# Tuning a nanobody against a WYL domain-containing protein

The starting design is a nanobody (VHH) with this sequence: EVQLVESGGGLVQPGGSLTLSCAASGFTVSTNYMAWYRQAPGKKRELVAGINIFDFILYDDSVKGRFTISRDNAKNSVYLQMNSLRAEDTAVYYCARLSWRASRHSKLVWGQGTLVTVSS

Its target is a WYL domain-containing protein from Paenibacillus, or possibly one domain of it: MRMAMGQIIEIVYLDKAGKITQRKIEVLAIRDGRIRATCLTAGAPRVFLLSNILAWHPVRGQKYA

This is the structural model for those sequences.
């Protein structure tokens, strides 16, 4: 399964402080080991490093069964 | 049942080497974030090295160039090669796996730990 532009995904992410975080994002672009995204929790743009993504999953229909 | 069993710890002199092993069962190491953490007496458990699902590796700055994390998917195992050991590397070393499912809180799951003592 590949990440794609326009996709809503949930990620588990290692932040700069070394903390493991989890959030839903809308992927705007994937380039040079980076994901430009909108963080759906904060409603703001953010850049995520692929090297710091610990896990991800596509969000299907804004919910899961 | 998910298990992580660390081994390979021991007493070693400064400048020496050890290889730590983590045998995993109940899940596949190649599709999970796997990491080594360590905890020295009186200190927080801290990340030493991790390997993510895209095969990116992150090391703590204090171990870069001395430690190497790897995994063997056929043996469902993760390793930490530790070279040029120093007294400050003395700690209990834990293998960790990220446990999560979509839309549920993630958490690290730990093995029992293996003690590494670096002493002259």

All structures and effects here come from computer prediction, and none is measured. Numbering runs sequentially along each chain, without an antibody scheme.

The binder's CDR3 spreads across the target's strands. Its Trp100 lies against target Glu10, Val12, Ala55, Trp56 and His57, its Leu98 against Val12 and Leu54, and its Leu108 against Ile20, while its backbone hydrogen-bonds to Glu10 and Gln22. In CDR2, Phe54 and Phe56 cover the helical patch around target Leu50, and binder Asn52 hydrogen-bonds to the backbone there. Tyr33 of CDR1 rests on target Leu54.

Each design is built from, and compared with, the best one so far, called the incumbent.

## 1. L98I

Q: Which way does predicted affinity move with L98I?

A: Sharply downward. Binder Leu98 fits against target Val12 and Leu54, but with isoleucine the nanobody cannot be placed reliably. Both side chains are hydrophobic and equal in size, so isoleucine's branching nearer the backbone may be the problem.

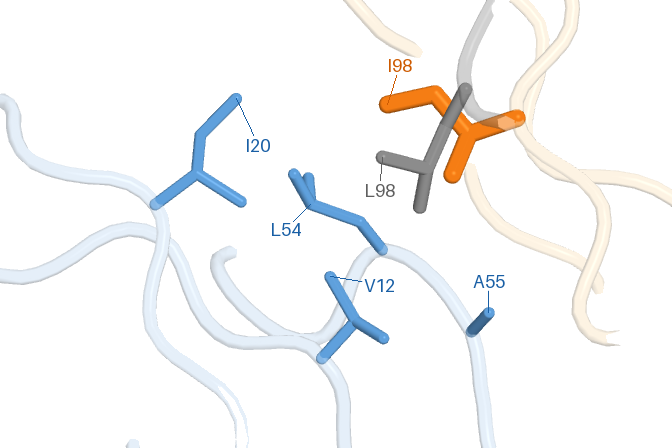
L98I with target Val12, Ile20, Leu54 and Ala55, showing the old side chain in gray, the new in orange and target residues in blue. Throughout, dashed lines are the polar contacts of just the one model drawn; the discussion ignores those that don't recur across predictions.

## 2. W100R

Q: Would W100R make the binder better?

A: Probably not; it looks worse. Arginine touches target Ala55 and hydrogen-bonds to the Trp56 backbone, but gives up tryptophan's packing against Glu10, Val12 and His57. Neighbouring CDR3 residues also lose their hold on target Glu10, Gln22 and His57. A flexible, charged chain seems a poor substitute for a broad ring.

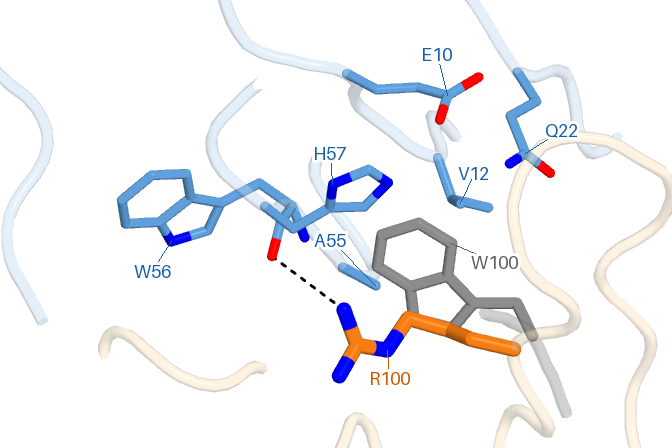
W100R with target Glu10, Val12, Ala55, Trp56 and His57.

## 3. Y33F, W100F, R101S, S106A

Q: What do Y33F, W100F, R101S and S106A together do to the interaction?

A: Nothing notable; it is predicted to hold. Binder Phe33 still meets target Leu54, and binder Phe100 keeps tryptophan's partners except Glu10. The replaced Arg101 only grazes target Gln22, while binder Ala106 loses the side-chain hydrogen bond to Gln22 but keeps the backbone one. Elsewhere, CDR3 drops a bond to target Glu10 and trades Ala102's contact with target His57 for a hydrogen bond from Arg104. The starting design stays the incumbent.

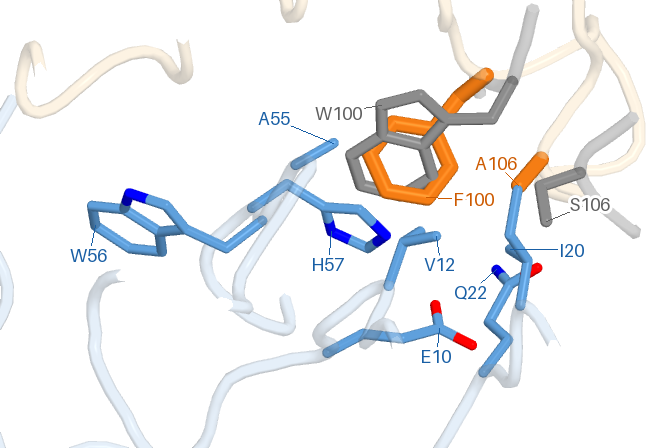
W100F and S106A with target Val12, Gln22, Ala55, Trp56 and His57.

## 4. S103G

Q: What would you expect S103G to do to binding strength, if anything?

A: Probably strengthen it, and Gly103 is carried forward. The backbone of binder Ser103 hydrogen-bonds to target Glu10, whereas glycine only brushes that residue, so the contacts do not explain the gain. Glycine's backbone freedom may let CDR3 settle more comfortably.

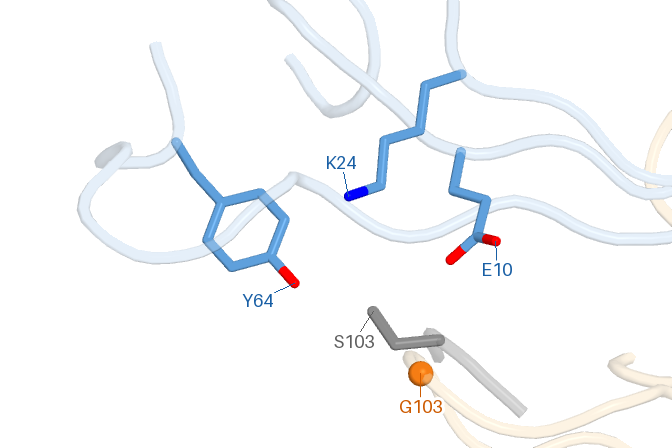
S103G with target Glu10, Lys24 and Tyr64.

## 5. F54M, L58S, L98I, W100L

Q: Is a design with F54M, L58S, L98I and W100L expected to bind better or worse than the incumbent?

A: Far worse; predicted binding drops steeply, and no dependable complex emerges. In the incumbent, Phe54 covers target Met3, Leu50 and Ile53, and binder Leu58 meets target Ser51 and Asn52. The other swaps alter CDR3's packing against the strands. L98I is already damaging alone, but the blame here cannot be divided.

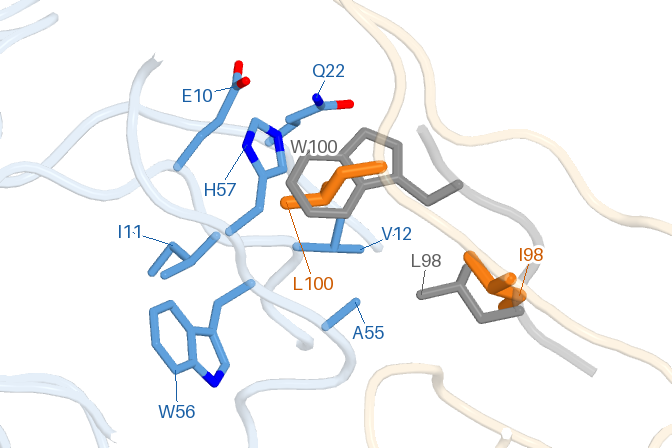
W100L and L98I with target Glu10, Val12, Ala55, Trp56 and His57.

## 6. Y33W

Q: Is Y33W a gain or a loss for predicted binding?

A: Seemingly neither, so the incumbent stays. Either ring at this CDR1 position leans on target Leu54, and the larger one finds no new partner.

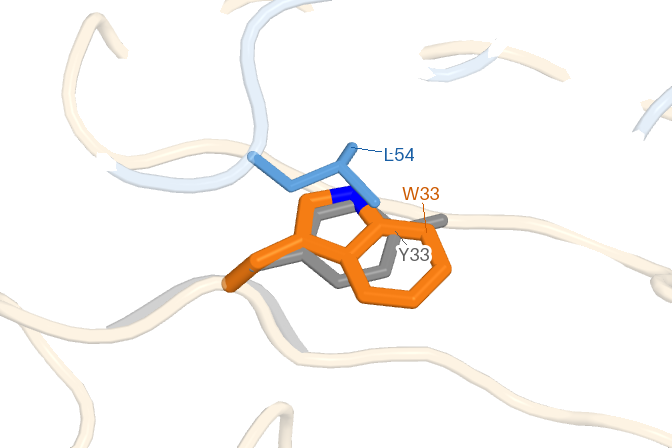
Y33W with target Leu54.

## 7. S106D

Q: In which direction does computed affinity move with S106D?

A: Steeply downward. Binder Ser106 sits against target Val12 with its backbone bonded to Gln22, and the aspartate design has no convincing placement. Burying a negative charge beside hydrophobic Val12 is a likely cost.

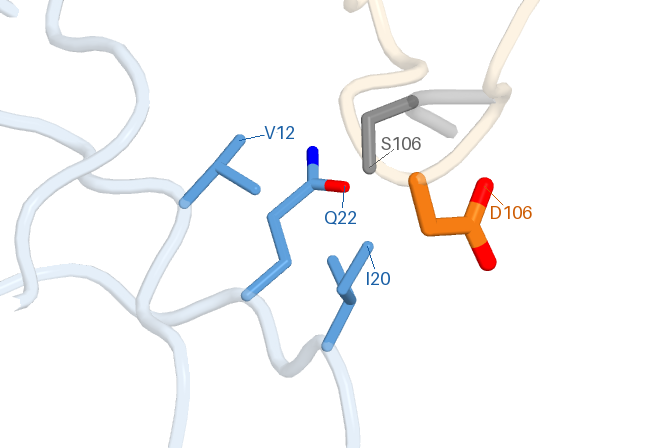
S106D laid onto the earlier design's pose, with target Val12, Ile20 and Gln22.

## 8. Y33R

Q: Would Y33R improve the binder?

A: Probably not; it looks far worse. With arginine replacing the ring against target Leu54, the binding arrangement becomes uncertain. Tyrosine, phenylalanine and tryptophan all keep that contact, suggesting that the leucine needs a largely nonpolar partner.

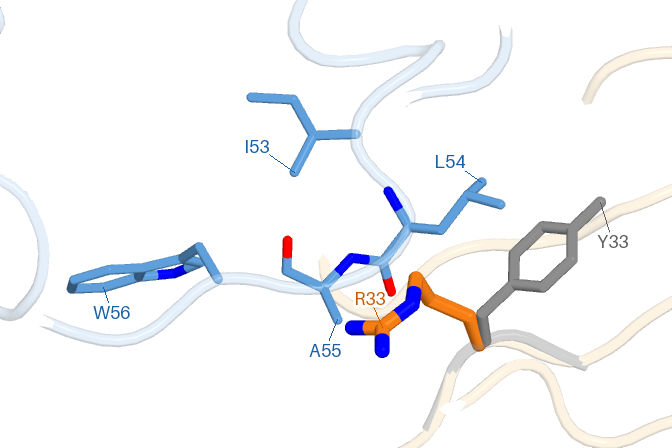
Y33R laid onto the earlier design's pose, with target Ile53, Leu54, Ala55 and Trp56.

## 9. F56L

Q: What does F56L do to the interaction with the target?

A: It tightens the modelled interaction, and Leu56 joins the incumbent. Both side chains at this CDR2 position touch target Leu50 and Ser51, so the contacts offer no explanation. The smaller leucine may fit the short helix more neatly.

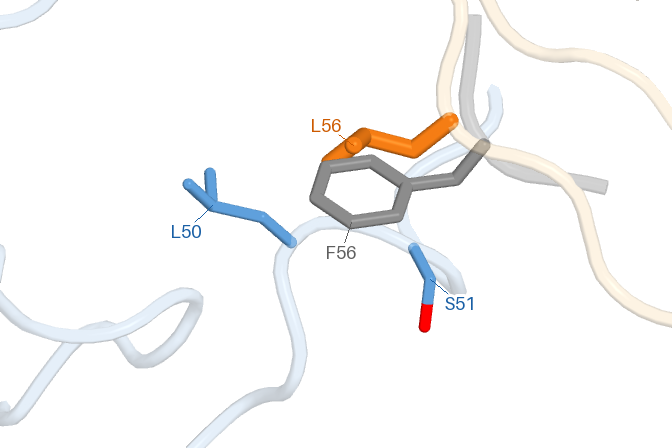
F56L with target Leu50 and Ser51.

## 10. R104N

Q: What effect on binding strength would you expect from R104N?

A: Probably none, and the swap is not kept. The backbone hydrogen bond at this CDR3 position moves from target Gln22 to Glu10. Binder Arg101 picks up a backbone bond to Gln22 as binder Trp100 loses touch with it, so the changes may cancel.

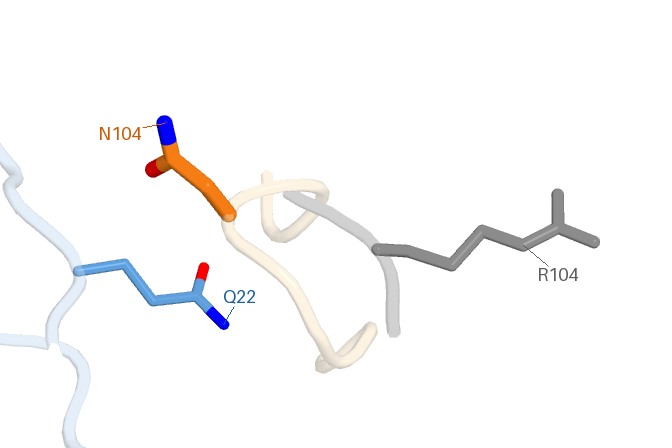
R104N with target Gln22, the old binder laid onto the new pose.

## 11. Y33F, I53M, L58Y, S106R

Q: Before ordering a design with Y33F, I53M, L58Y and S106R, should you expect better or worse binding?

A: Much worse, by prediction, despite several new contacts. Binder Met53 joins Phe33 on target Leu54, and binder Tyr58 leaves target Asn52 for Leu14, which framework Leu47 also reaches. Binder Arg106 keeps serine's contacts and adds packing and a hydrogen bond to target Ile20, while binder Leu108 loses Ile20. Crowding by the arginine is plausible, though no swap is isolated.

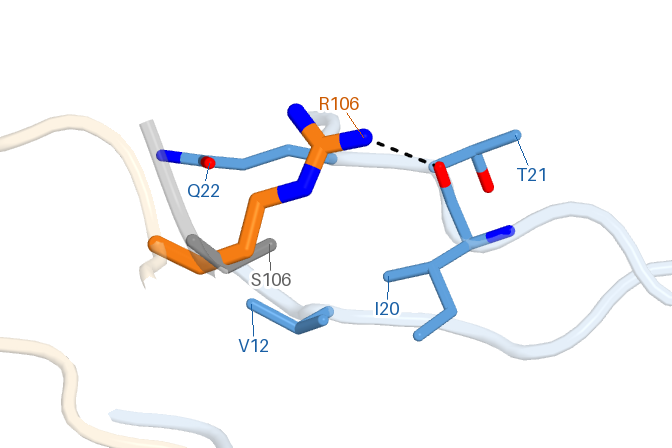
S106R with target Val12, Ile20, Thr21 and Gln22.

## 12. L58F, R104Y, S106F, L108I

Q: Are L58F, R104Y, S106F and L108I together a gain or a loss?

A: Seemingly a large loss in predicted binding, with no trustworthy placement on the target. In the incumbent, Leu58 touches target Asn52, and the replaced CDR3 residues engage target Val12, Ile20 and Gln22. A ring may be too bulky for Ser106's place, but any of the swaps could contribute.

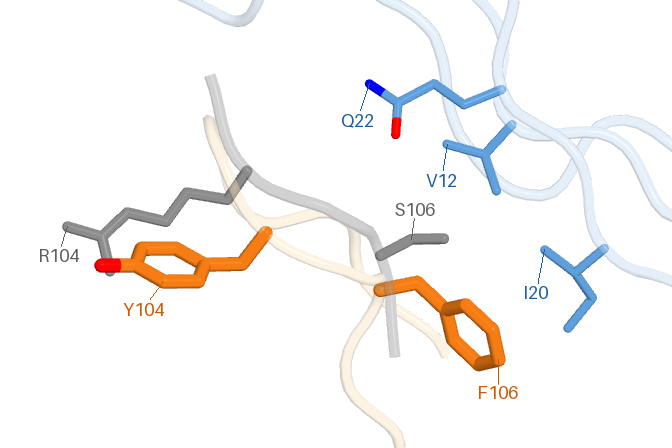
S106F and R104Y with target Val12, Ile20 and Gln22.

## 13. A102T

Q: Where does predicted affinity go with A102T?

A: Essentially nowhere, and the incumbent is unchanged. Alanine and threonine both just skim target His57, so this CDR3 swap seems to have little to act on.

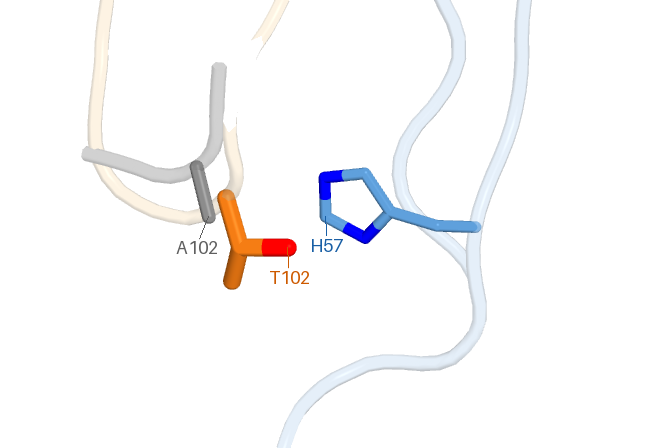
A102T with target His57.

## 14. Y33W, L58V, A102P, R104N

Q: Would Y33W, L58V, A102P and R104N together make the binder better?

A: Probably, yes, and all four are carried forward. Binder Val58 meets target Ser51 instead of Asn52, binder Pro102 presses against target His57, and framework Leu47 gains target Leu14. Binder Trp33 and Asn104 preserve their predecessors' contacts, while Trp100 loses target Gln22. Y33W and R104N each look neutral alone, which points toward the valine or a loop-stiffening proline, though a joint effect is possible.

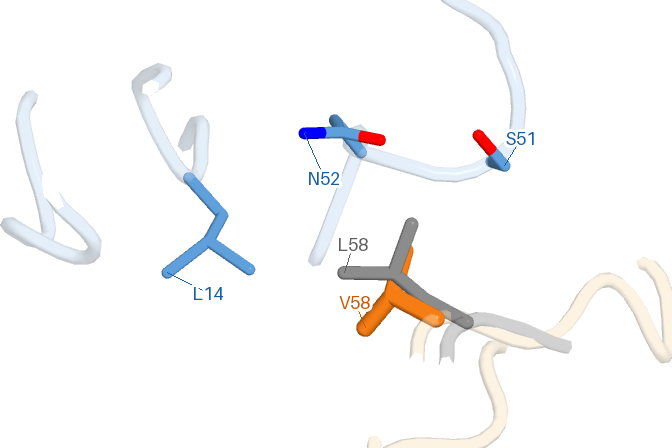
L58V with target Leu14, Ser51 and Asn52.

## 15. L56F, V58L, P102A, G103S

Q: What do L56F, V58L, P102A and G103S do to the interaction?

A: They loosen the modelled interaction greatly. Each restores a starting residue, and the first three keep the same target partners. Binder Ser103 lacks the backbone bond that Gly103 now makes to target Glu10, and framework Leu47 loses target Leu14, although binder Trp100 regains target Gln22. These modest shifts hardly explain so large a drop, but it agrees with the earlier gains from Leu56 and Gly103.

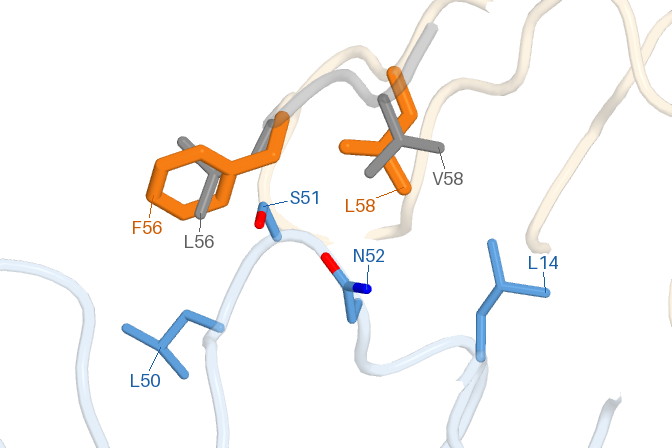
L56F and V58L with target Leu14, Leu50, Ser51 and Asn52.

## 16. I57S

Q: What would you expect I57S to do to binding strength?

A: Probably nothing, so Ile57 stays. Either residue at this CDR2 position makes only glancing contact with target Ser51, which may be why losing the hydrophobic side chain matters so little.

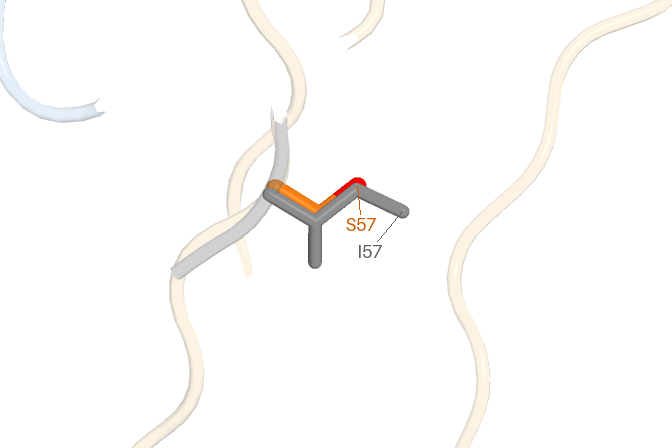
I57S, with no target residue near enough to draw.

## 17. N104H

Q: Is the N104H design predicted to bind better or worse than the incumbent?

A: Neither; it is about the same, and Asn104 stays. Both residues hydrogen-bond to target Gln22 through their backbone, so the side chain probably counts for little.

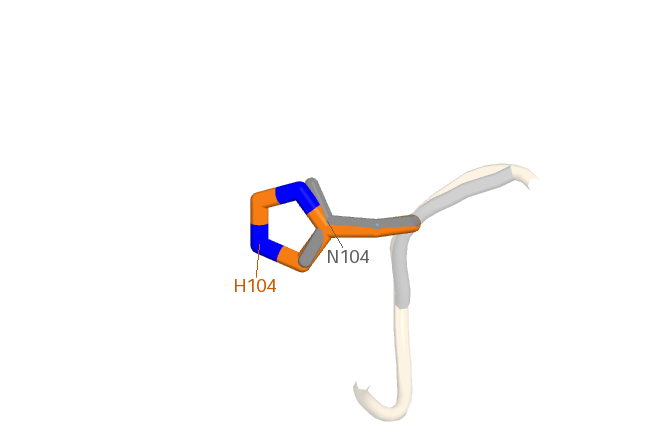
N104H, with no target residue near enough to draw.

## What this target wants

The best design overall is design 14, which carries Y33W, F56L, L58V, A102P, S103G and R104N. It is predicted to bind far better than the start, with a confidently modelled interface.

Its sequence is: EVQLVESGGGLVQPGGSLTLSCAASGFTVSTNWMAWYRQAPGKKRELVAGINIFDLIVYDDSVKGRFTISRDNAKNSVYLQMNSLRAEDTAVYYCARLSWRPGNHSKLVWGQGTLVTVSS

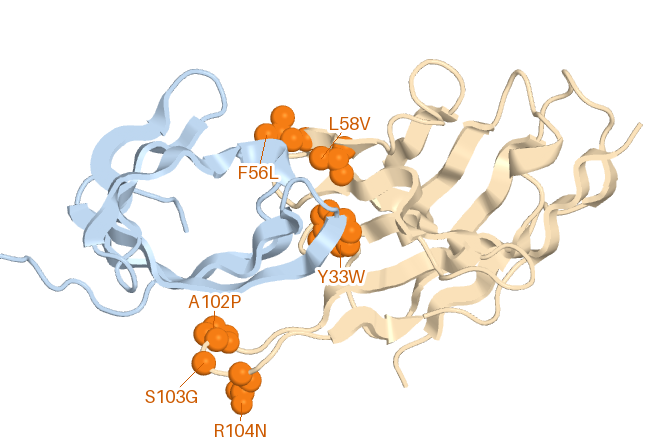
The final complex, with the target pale blue, the binder pale orange and side chains that differ from the start as orange spheres.

Against the target's strands, the predictions favor leucine at binder position 98 and aromatic rings at 33 and 100, covering target Val12 and Leu54 through His57. At the helical patch, they favor leucine over phenylalanine at binder position 56, alongside the retained Phe54 and the hydrogen-bonding Asn52, which is never varied.

CDR3 holds target Glu10 and Gln22 largely through its backbone. In that loop, the predictions prefer glycine at 103 and a small, uncharged residue at 106, and accept several polar residues at 104. Binder Val58 and Pro102 are supported only as part of a combination.

The swaps to avoid are isoleucine at binder position 98, arginine at 33 or 100, aspartate at 106, and probably anything bulky at 106.